# Fitting a minibinder to a bacterial cupin domain

The binder covers a patch of strands and loops on a cupin domain-containing protein from Brevibacterium aurantiacum, where nonpolar side chains lie alongside histidines and arginines.

Target sequence: MTSSTPTNVPPNADEANEANEANEANEANDSDFVLLAGGLAELATQNPVRDGSVSPHRTYSGEHVRIRHLAFDAGVVLAEHSAPRPVVIIVVEGEVLFTVGTDTHRLSAGAVLHLDQGISHSVTAVETSRLVLTLVV

Starting minibinder, 63 residues: GIYGPFAMLYAAAALRDLLPEQRERGMREAARAVERAERRTRDDEAVERAVERVVARVLERYR

Computed backbone of the complex, before any changes:
């Protein structure tokens, strides 16, 4: 029996209920498979870019993995931080500067990287960009 | 602490339409929630949920 799909939607004065079915997590579906997003258009619908910010989306939270989606406006910086779990990061759209220690990597769509838990890093969006993060639970 | 980066991004997004003073106060409440949760758990999802509850309360307060 599969637990619910993503239920995290930034509250814009809206309840996570049937009034916004695109953000509703399907709890109680007995499913071993869930399609979280069929492509970039659906990712953009789930998590629109917000001016001057990094917009987060809680795409999936399962027993073994969590999927998060960060949408960056062009030029925005996600300041140095570390993840509480090992994480695979995929750049699915755009281009970012990814800094770890003294090394800066210019990553475009299709880039894939892995960080161990606790490794500090920062991200600067060169243009509007989207990162999909898979955290190991 | 460092355990709350996604939770704080969530709080910022959720509170973005509040008046500046309300938003600042709500963000401080969210930061305090991260600190409290990090003392009790090393589960980042539990920290996120604690912040979600604070954010919901802040939004209700300024409805």
């Amino acid at each position: 029996m599969t637990s619910s799909t993503p239920t995290n939607v930034p509250p814009n004065a809206d309840e996570a209920n049937e009034a916004n079915e695109a953000n509703e997590a399907n709890e109680a579906n007995d499913s071993d498979f869930v399609l979280l997003a069929g492509g970039l258009a659906e990712l953009a619908t789930q998590n629109p870019v917000r001016d001057g910010s990094v917009s987060p989306h809680r795409t999936y939270s399962g027993e073994h993995v969590r999927i998060r989606h960060l949408a960056f406006d062009a030029g925005v910086v996600l300041a140095e931080h570390s993840a509480p779990r090992p994480v695979v990061i995929i750049v699915v759209e755009g281009e970012v500067l990814f800094t770890v220690g003294t090394d800066t990597h210019r990553l475009s769509a299709g880039a894939v990287l892995h960080l161990d838990q606790g490794i500090s890093h920062s991200v600067t969006a060169v243009e509007t960009s989207r990162l999909v993060l898979t955290l190991v639970v | 602490g460092i355990y709350g980066p996604f939770a704080m991004l969530y709080a910022a997004a959720a509170l973005r339409d509040l008046l500046p003073e309300q938003r600042e106060r709500g963000m401080r409440e969210a930061a305090r929630a991260v600190e409290r949760a990090e003392r009790r758990t090393r589960d980042d999802e539990a920290v996120e949920r604690a912040v979600e509850r604070v954010v919901a309360r802040v939004l209700e307060r300024y409805r």

None of these binders has been made or assayed, so every structure and outcome is computed. Each candidate is built from the best design so far, called the parent, and compared with it.

## 1. Y10F and R16Q

What happens when Y10F removes a hydroxyl in helix 1 and R16Q removes a loop charge?

Prediction: The candidate ranks lower, and the parent stays. In the parent, Tyr10 grazes the target's Pro56, and Arg16 rests against the target's Arg50 despite their like charges. The candidate cannot be placed reliably, so contacts do not explain the loss.

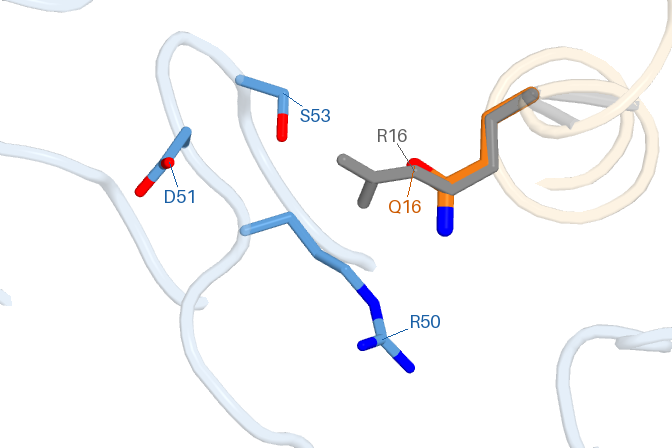
R16Q, laid onto the parent's pose, with the old side chain gray, the new one orange and target residues Arg50, Asp51 and Ser53 blue. Only one of the repeated predictions is pictured each time, with dashes for its possible hydrogen bonds; the discussion ignores those that don't recur across predictions.

## 2. P5W

How does helix 1 take to the larger side chain of P5W?

Prediction: The candidate is expected to be a far stronger binder and becomes the parent. Pro5 touches only the target's His81, whereas Trp5 also reaches Ala83 and Leu133, probably burying more nonpolar surface under its broad ring. The pose shifts, bringing binder Ile2 onto target Pro84 and taking binder Phe6 off target Leu70.

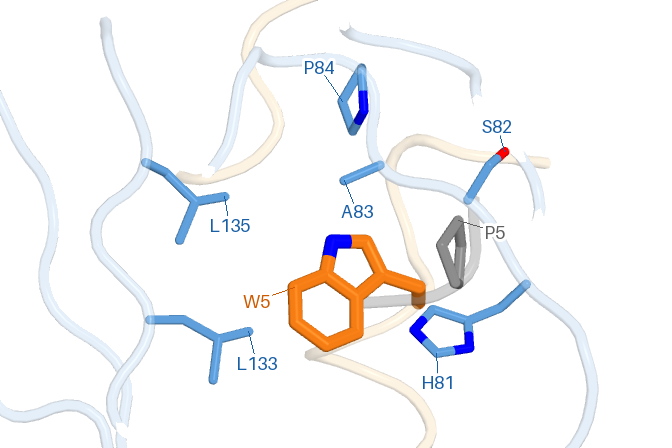
P5W among target residues including His81, Ala83 and Leu133.

## 3. E60S

Does it matter if E60S removes an acid from helix 3?

Prediction: The rank is essentially unchanged, and the parent is kept. Although the pose shifts, neither Glu60 nor Ser60 holds a lasting contact with the target, which may be why the charge matters little.

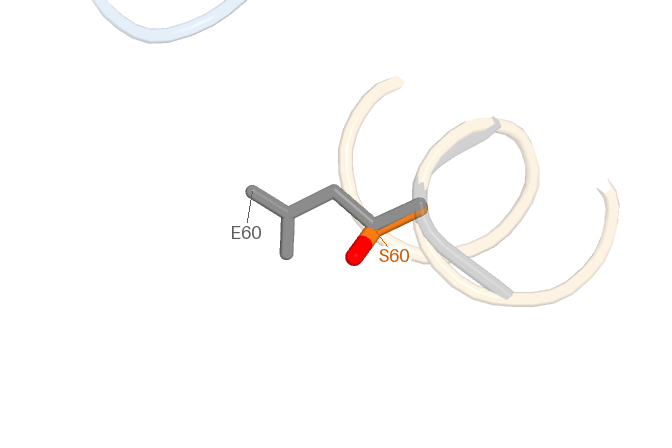
E60S, with the parent laid onto the new pose and no target residue near enough to draw.

## 4. A13S and R49Y

What comes of pairing A13S in helix 1 with R49Y in helix 3?

Prediction: The pair is predicted to improve binding, and both edits carry forward. Ser13 lies against the target's Pro56, as Ala13 does. Arg49 puts a positive charge near the target's Arg58, while Tyr49 packs against it. The pose shifts, and binder Arg16 loses a hydrogen bond to the backbone of target Asp51. Relief of repulsion is a plausible reason for the gain, though neither edit is tested alone.

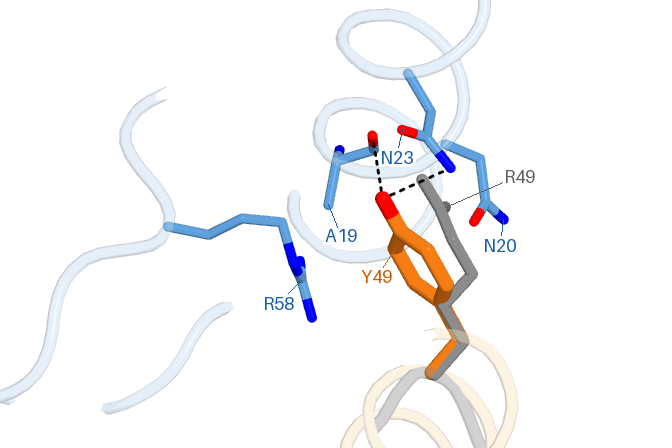
R49Y near target Arg58, Ala19, Asn20 and Asn23, with the parent laid onto the new pose.

## 5. F6Q

What follows when F6Q exchanges a ring in helix 1 for an amide?

Prediction: The candidate is predicted to bind more weakly and is set aside. Phe6 nestles against the target's Pro56, His57, Arg58 and Arg68, but Gln6 keeps only Arg68. A flexible polar chain seems to cover these strands less well than a flat ring.

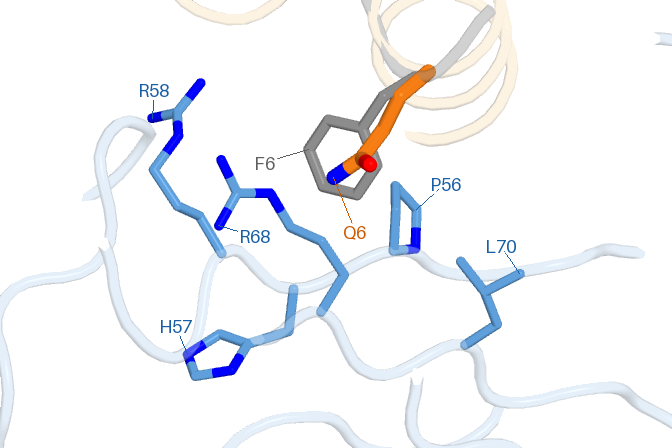
F6Q with target Pro56, His57, Arg58, Arg68 and Leu70.

## 6. E45A and A56S

How do E45A and A56S, both in helix 3, affect the design?

Prediction: It ranks far lower, so neither edit is kept. Glu45 forms salt bridges with the target's Arg58, Arg66 and Arg68 and a hydrogen bond with Ser61, while Ala45 merely brushes Arg58 and Arg66. Binder Ala56 grazes the target's Ala13, and Ser56 has no steady partner. The missing acid is the likelier cause, but the pair does not isolate it.

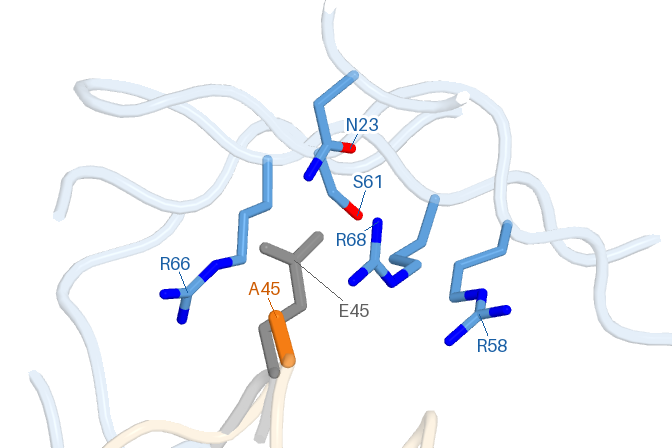
E45A facing target residues including Arg58, Ser61, Arg66 and Arg68.

## 7. F6N

Where does F6N, a shorter amide in helix 1, leave the binder?

Prediction: The predicted effect is negative, and Phe6 stays. Asn6 only skims the target's Pro56, Arg68 and Leu70. In the shifted pose, binder Trp5 adds contacts with target Pro84 and Leu135, apparently too little to replace the ring's packing.

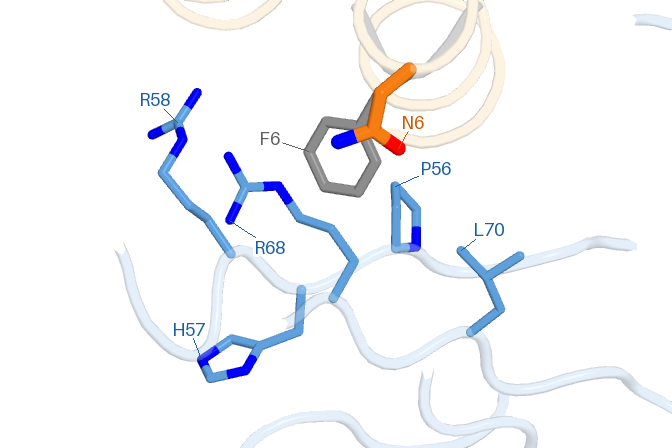
F6N beside target Pro56, His57, Arg58, Arg68 and Leu70.

## 8. E52D

E52D shortens an acid in helix 3, but with what effect?

Prediction: The edit is predicted to impair binding and is dropped. Asp52 retains the salt bridge that Glu52 makes with target Arg58, and binder Tyr10 gains contact with that arginine. However, binder Glu45 loses its bridges to target Arg58 and Arg68, and binder Phe6 leaves target His57. The shorter acid may hold its partner at its neighbours' expense.

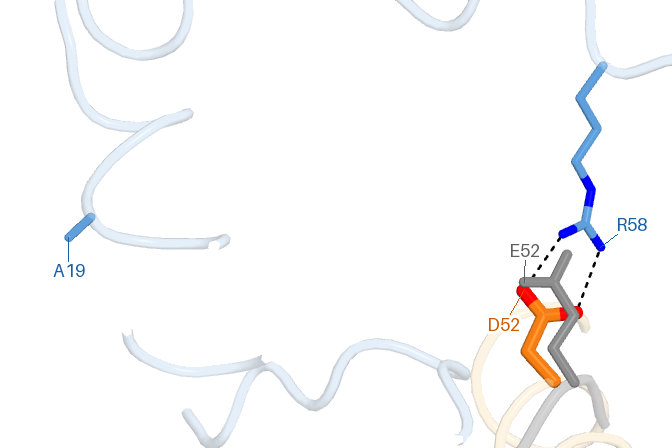
E52D with target Ala19 and Arg58.

## 9. F6L and D44V

What if F6L in helix 1 accompanies D44V in helix 3?

Prediction: This is expected to be a far weaker binder, and the parent remains. In the parent, Phe6 covers the strand patch, while Asp44 bridges to target Arg66 and Arg85 and rests against Pro84. The candidate lacks both ring and charge and has no dependable pose, so the loss cannot be assigned to either edit.

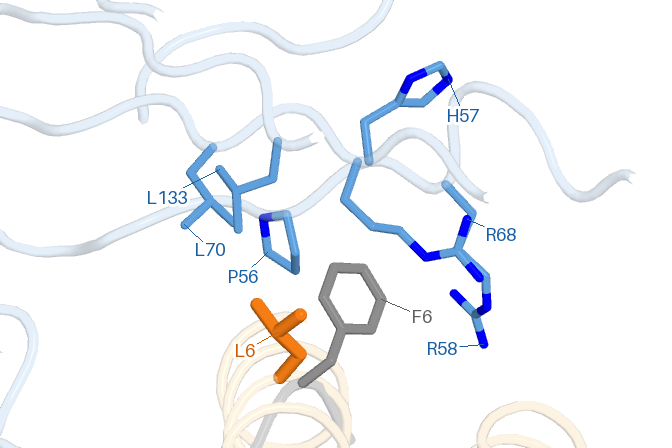
F6L with target Pro56, His57, Arg58, Arg68, Leu70 and Leu133.

## 10. L9M and E52K

How does the design fare with L9M in helix 1 and E52K in helix 3?

Prediction: It ranks far below the parent, and both edits are discarded. Leu9 touches the target's Val54, Pro56, Leu70 and Leu78, and Met9 trades Val54 for His81. Lys52 replaces a salt bridge to target Arg58 with a like charge. As the pose shifts, binder Trp5 leaves target His81 and meets Pro84 and Leu135. Repulsion probably contributes, though the methionine may too.

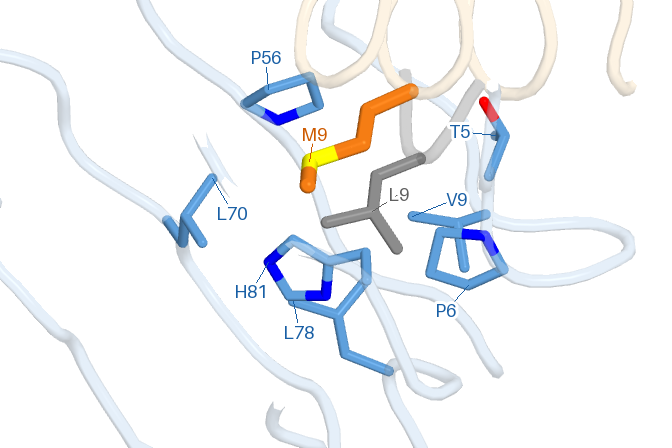
L9M among target residues including Pro56, Leu70, Leu78 and His81.

## 11. Y10E

What does Y10E do by placing an acid in helix 1?

Prediction: The candidate is predicted to bind more tightly and takes over as parent. Where Tyr10 hardly reaches the target's Pro56, Glu10 lies against Pro56 and Arg58 and forms a salt bridge with the latter. Binder Phe6 also regains target Leu70. These gains seem to outweigh the bridges to Arg58 that binder Glu45 and Glu48 give up.

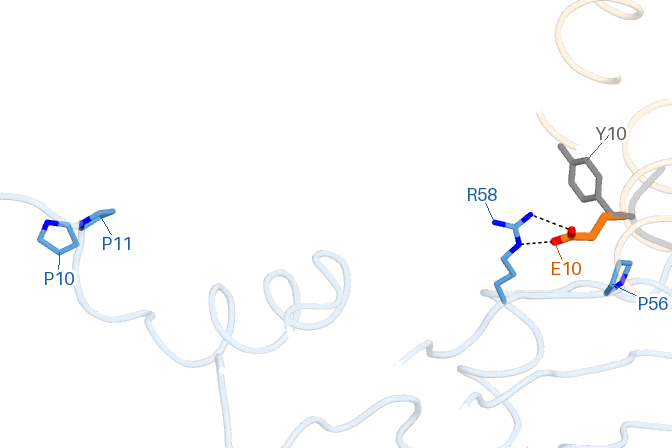
Y10E with target Pro10, Pro11, Pro56 and Arg58.

## 12. D43E

What results when D43E lengthens an acid in the loop before helix 3?

Prediction: The predicted effect is strongly negative, so Asp43 stays. Asp43 bridges to the target's Arg66 and Arg85, while Glu43 finds no stable contact. The pose shifts, and although binder Glu48 picks up target Arg66, binder Asp44 loses its bridge there and its packing against target Pro84 and Arg85. This loop appears to need the right reach as well as the right charge.

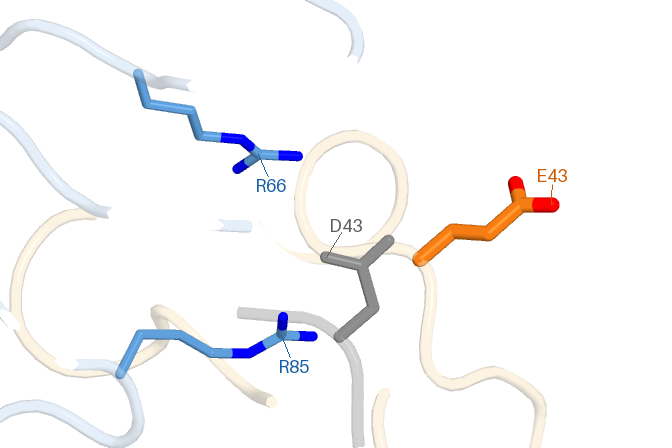
D43E with target Arg66 and Arg85.

## 13. F6A

How does the binder respond when F6A trims a helix 1 side chain to a methyl group?

Prediction: It is predicted to bind much more weakly, and the edit is rejected. Ala6 keeps none of the ring's contacts, and binder Trp5 loses target Ala83 and Leu133. This suggests that Phe6 also helps seat its neighbour.

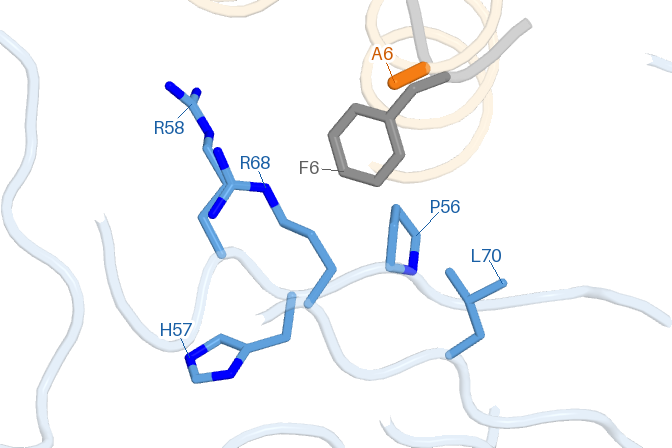
F6A opposite target Pro56, His57, Arg58, Arg68 and Leu70.

## 14. E48D

Does the shorter acid of E48D make a difference in helix 3?

Prediction: The candidate ranks lower and is not retained. Glu48 forms a salt bridge with target Arg68, whereas Asp48 just brushes target Arg58, probably for want of reach. Bridges from binder Asp43 to target Arg85 and from binder Glu45 to target Arg68 also disappear.

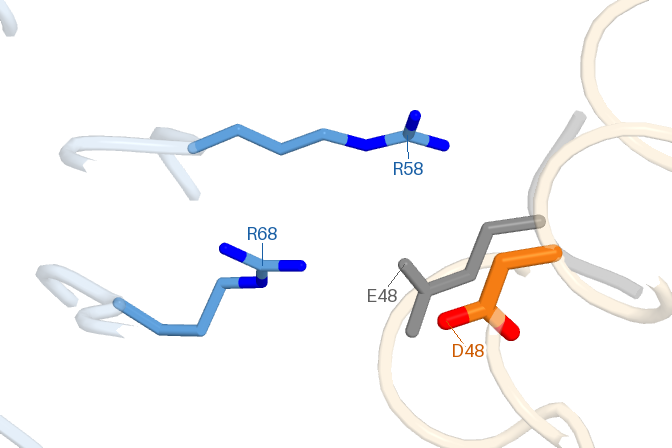
E48D with target Arg58 and Arg68.

## 15. I2V

What about I2V, in the binder's opening loop?

Prediction: Binding is expected to stay about the same, and the parent stands. Ile2 and Val2 both sit against the target's Pro84, so either branched side chain seems sufficient.

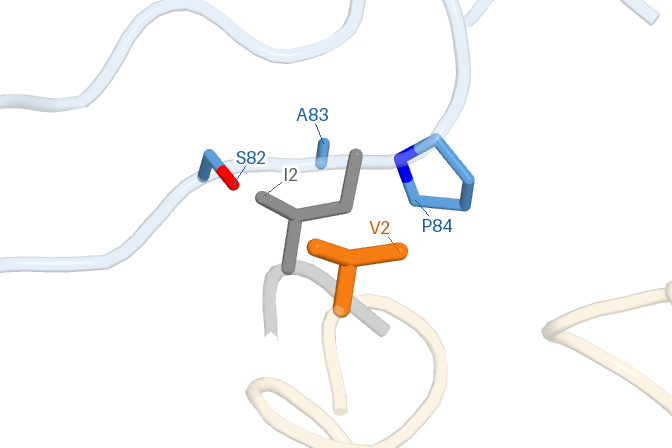
I2V beside target Ser82, Ala83 and Pro84.

## 16. F6S

What is the effect of F6S, which puts a small hydroxyl side chain in helix 1?

Prediction: The edit is predicted to impair binding severely and is left out. No reliable pose emerges, so there are no new contacts to inspect. The result fits the inference from the other edits here, that the strand patch favors a large nonpolar ring.

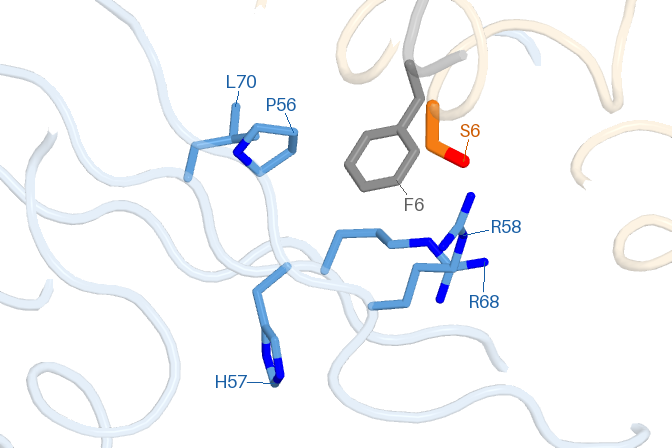
F6S near target Pro56, His57, Arg58, Arg68 and Leu70.

## What this target wants

The best design carries P5W, Y10E, A13S and R49Y. It ranks far higher than the start, and its interface is predicted with confidence.

Final sequence: GIYGWFAMLEAASALRDLLPEQRERGMREAARAVERAERRTRDDEAVEYAVERVVARVLERYR

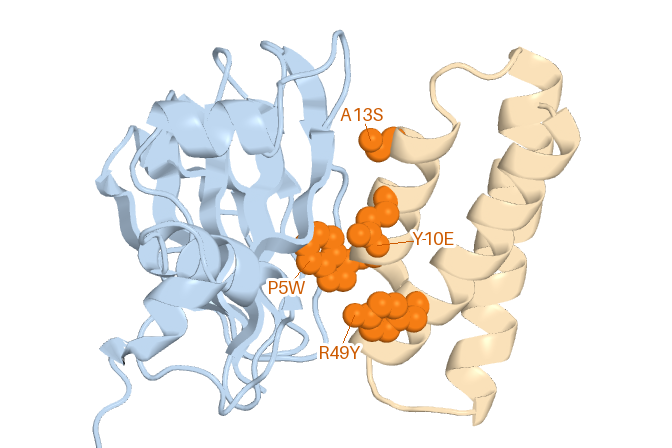
The final complex, with the target pale blue, the binder pale orange and side chains that differ from the start as orange spheres.

In helix 1, the predictions favor neighbouring aromatic rings: Trp5 against the target's Leu70, His81, Ala83 and Leu133, and Phe6 over its Pro56, His57, Arg58, Arg68 and Leu70. Binder Leu9 extends this nonpolar face.

They also favor acids that reach the target's arginines. Binder Asp43 and Asp44 meet target Arg66 and Arg85, binder Glu45 and Glu48 share target Arg68, and binder Glu10 and Glu52 pair with target Arg58. The binder's Ser13 and Tyr49 are supported only as a pair, and the evidence for its Leu9, Asp44 and Glu45 likewise comes from combined edits. Binder positions 2 and 60 tolerate the edits tried.

The predictions argue against small or polar replacements for Phe6, and probably against removing interface acids or setting positive charge beside the target's Arg58. Nor are aspartate and glutamate interchangeable: the shorter acid is favored at binder position 43, and the longer at 48 and 52.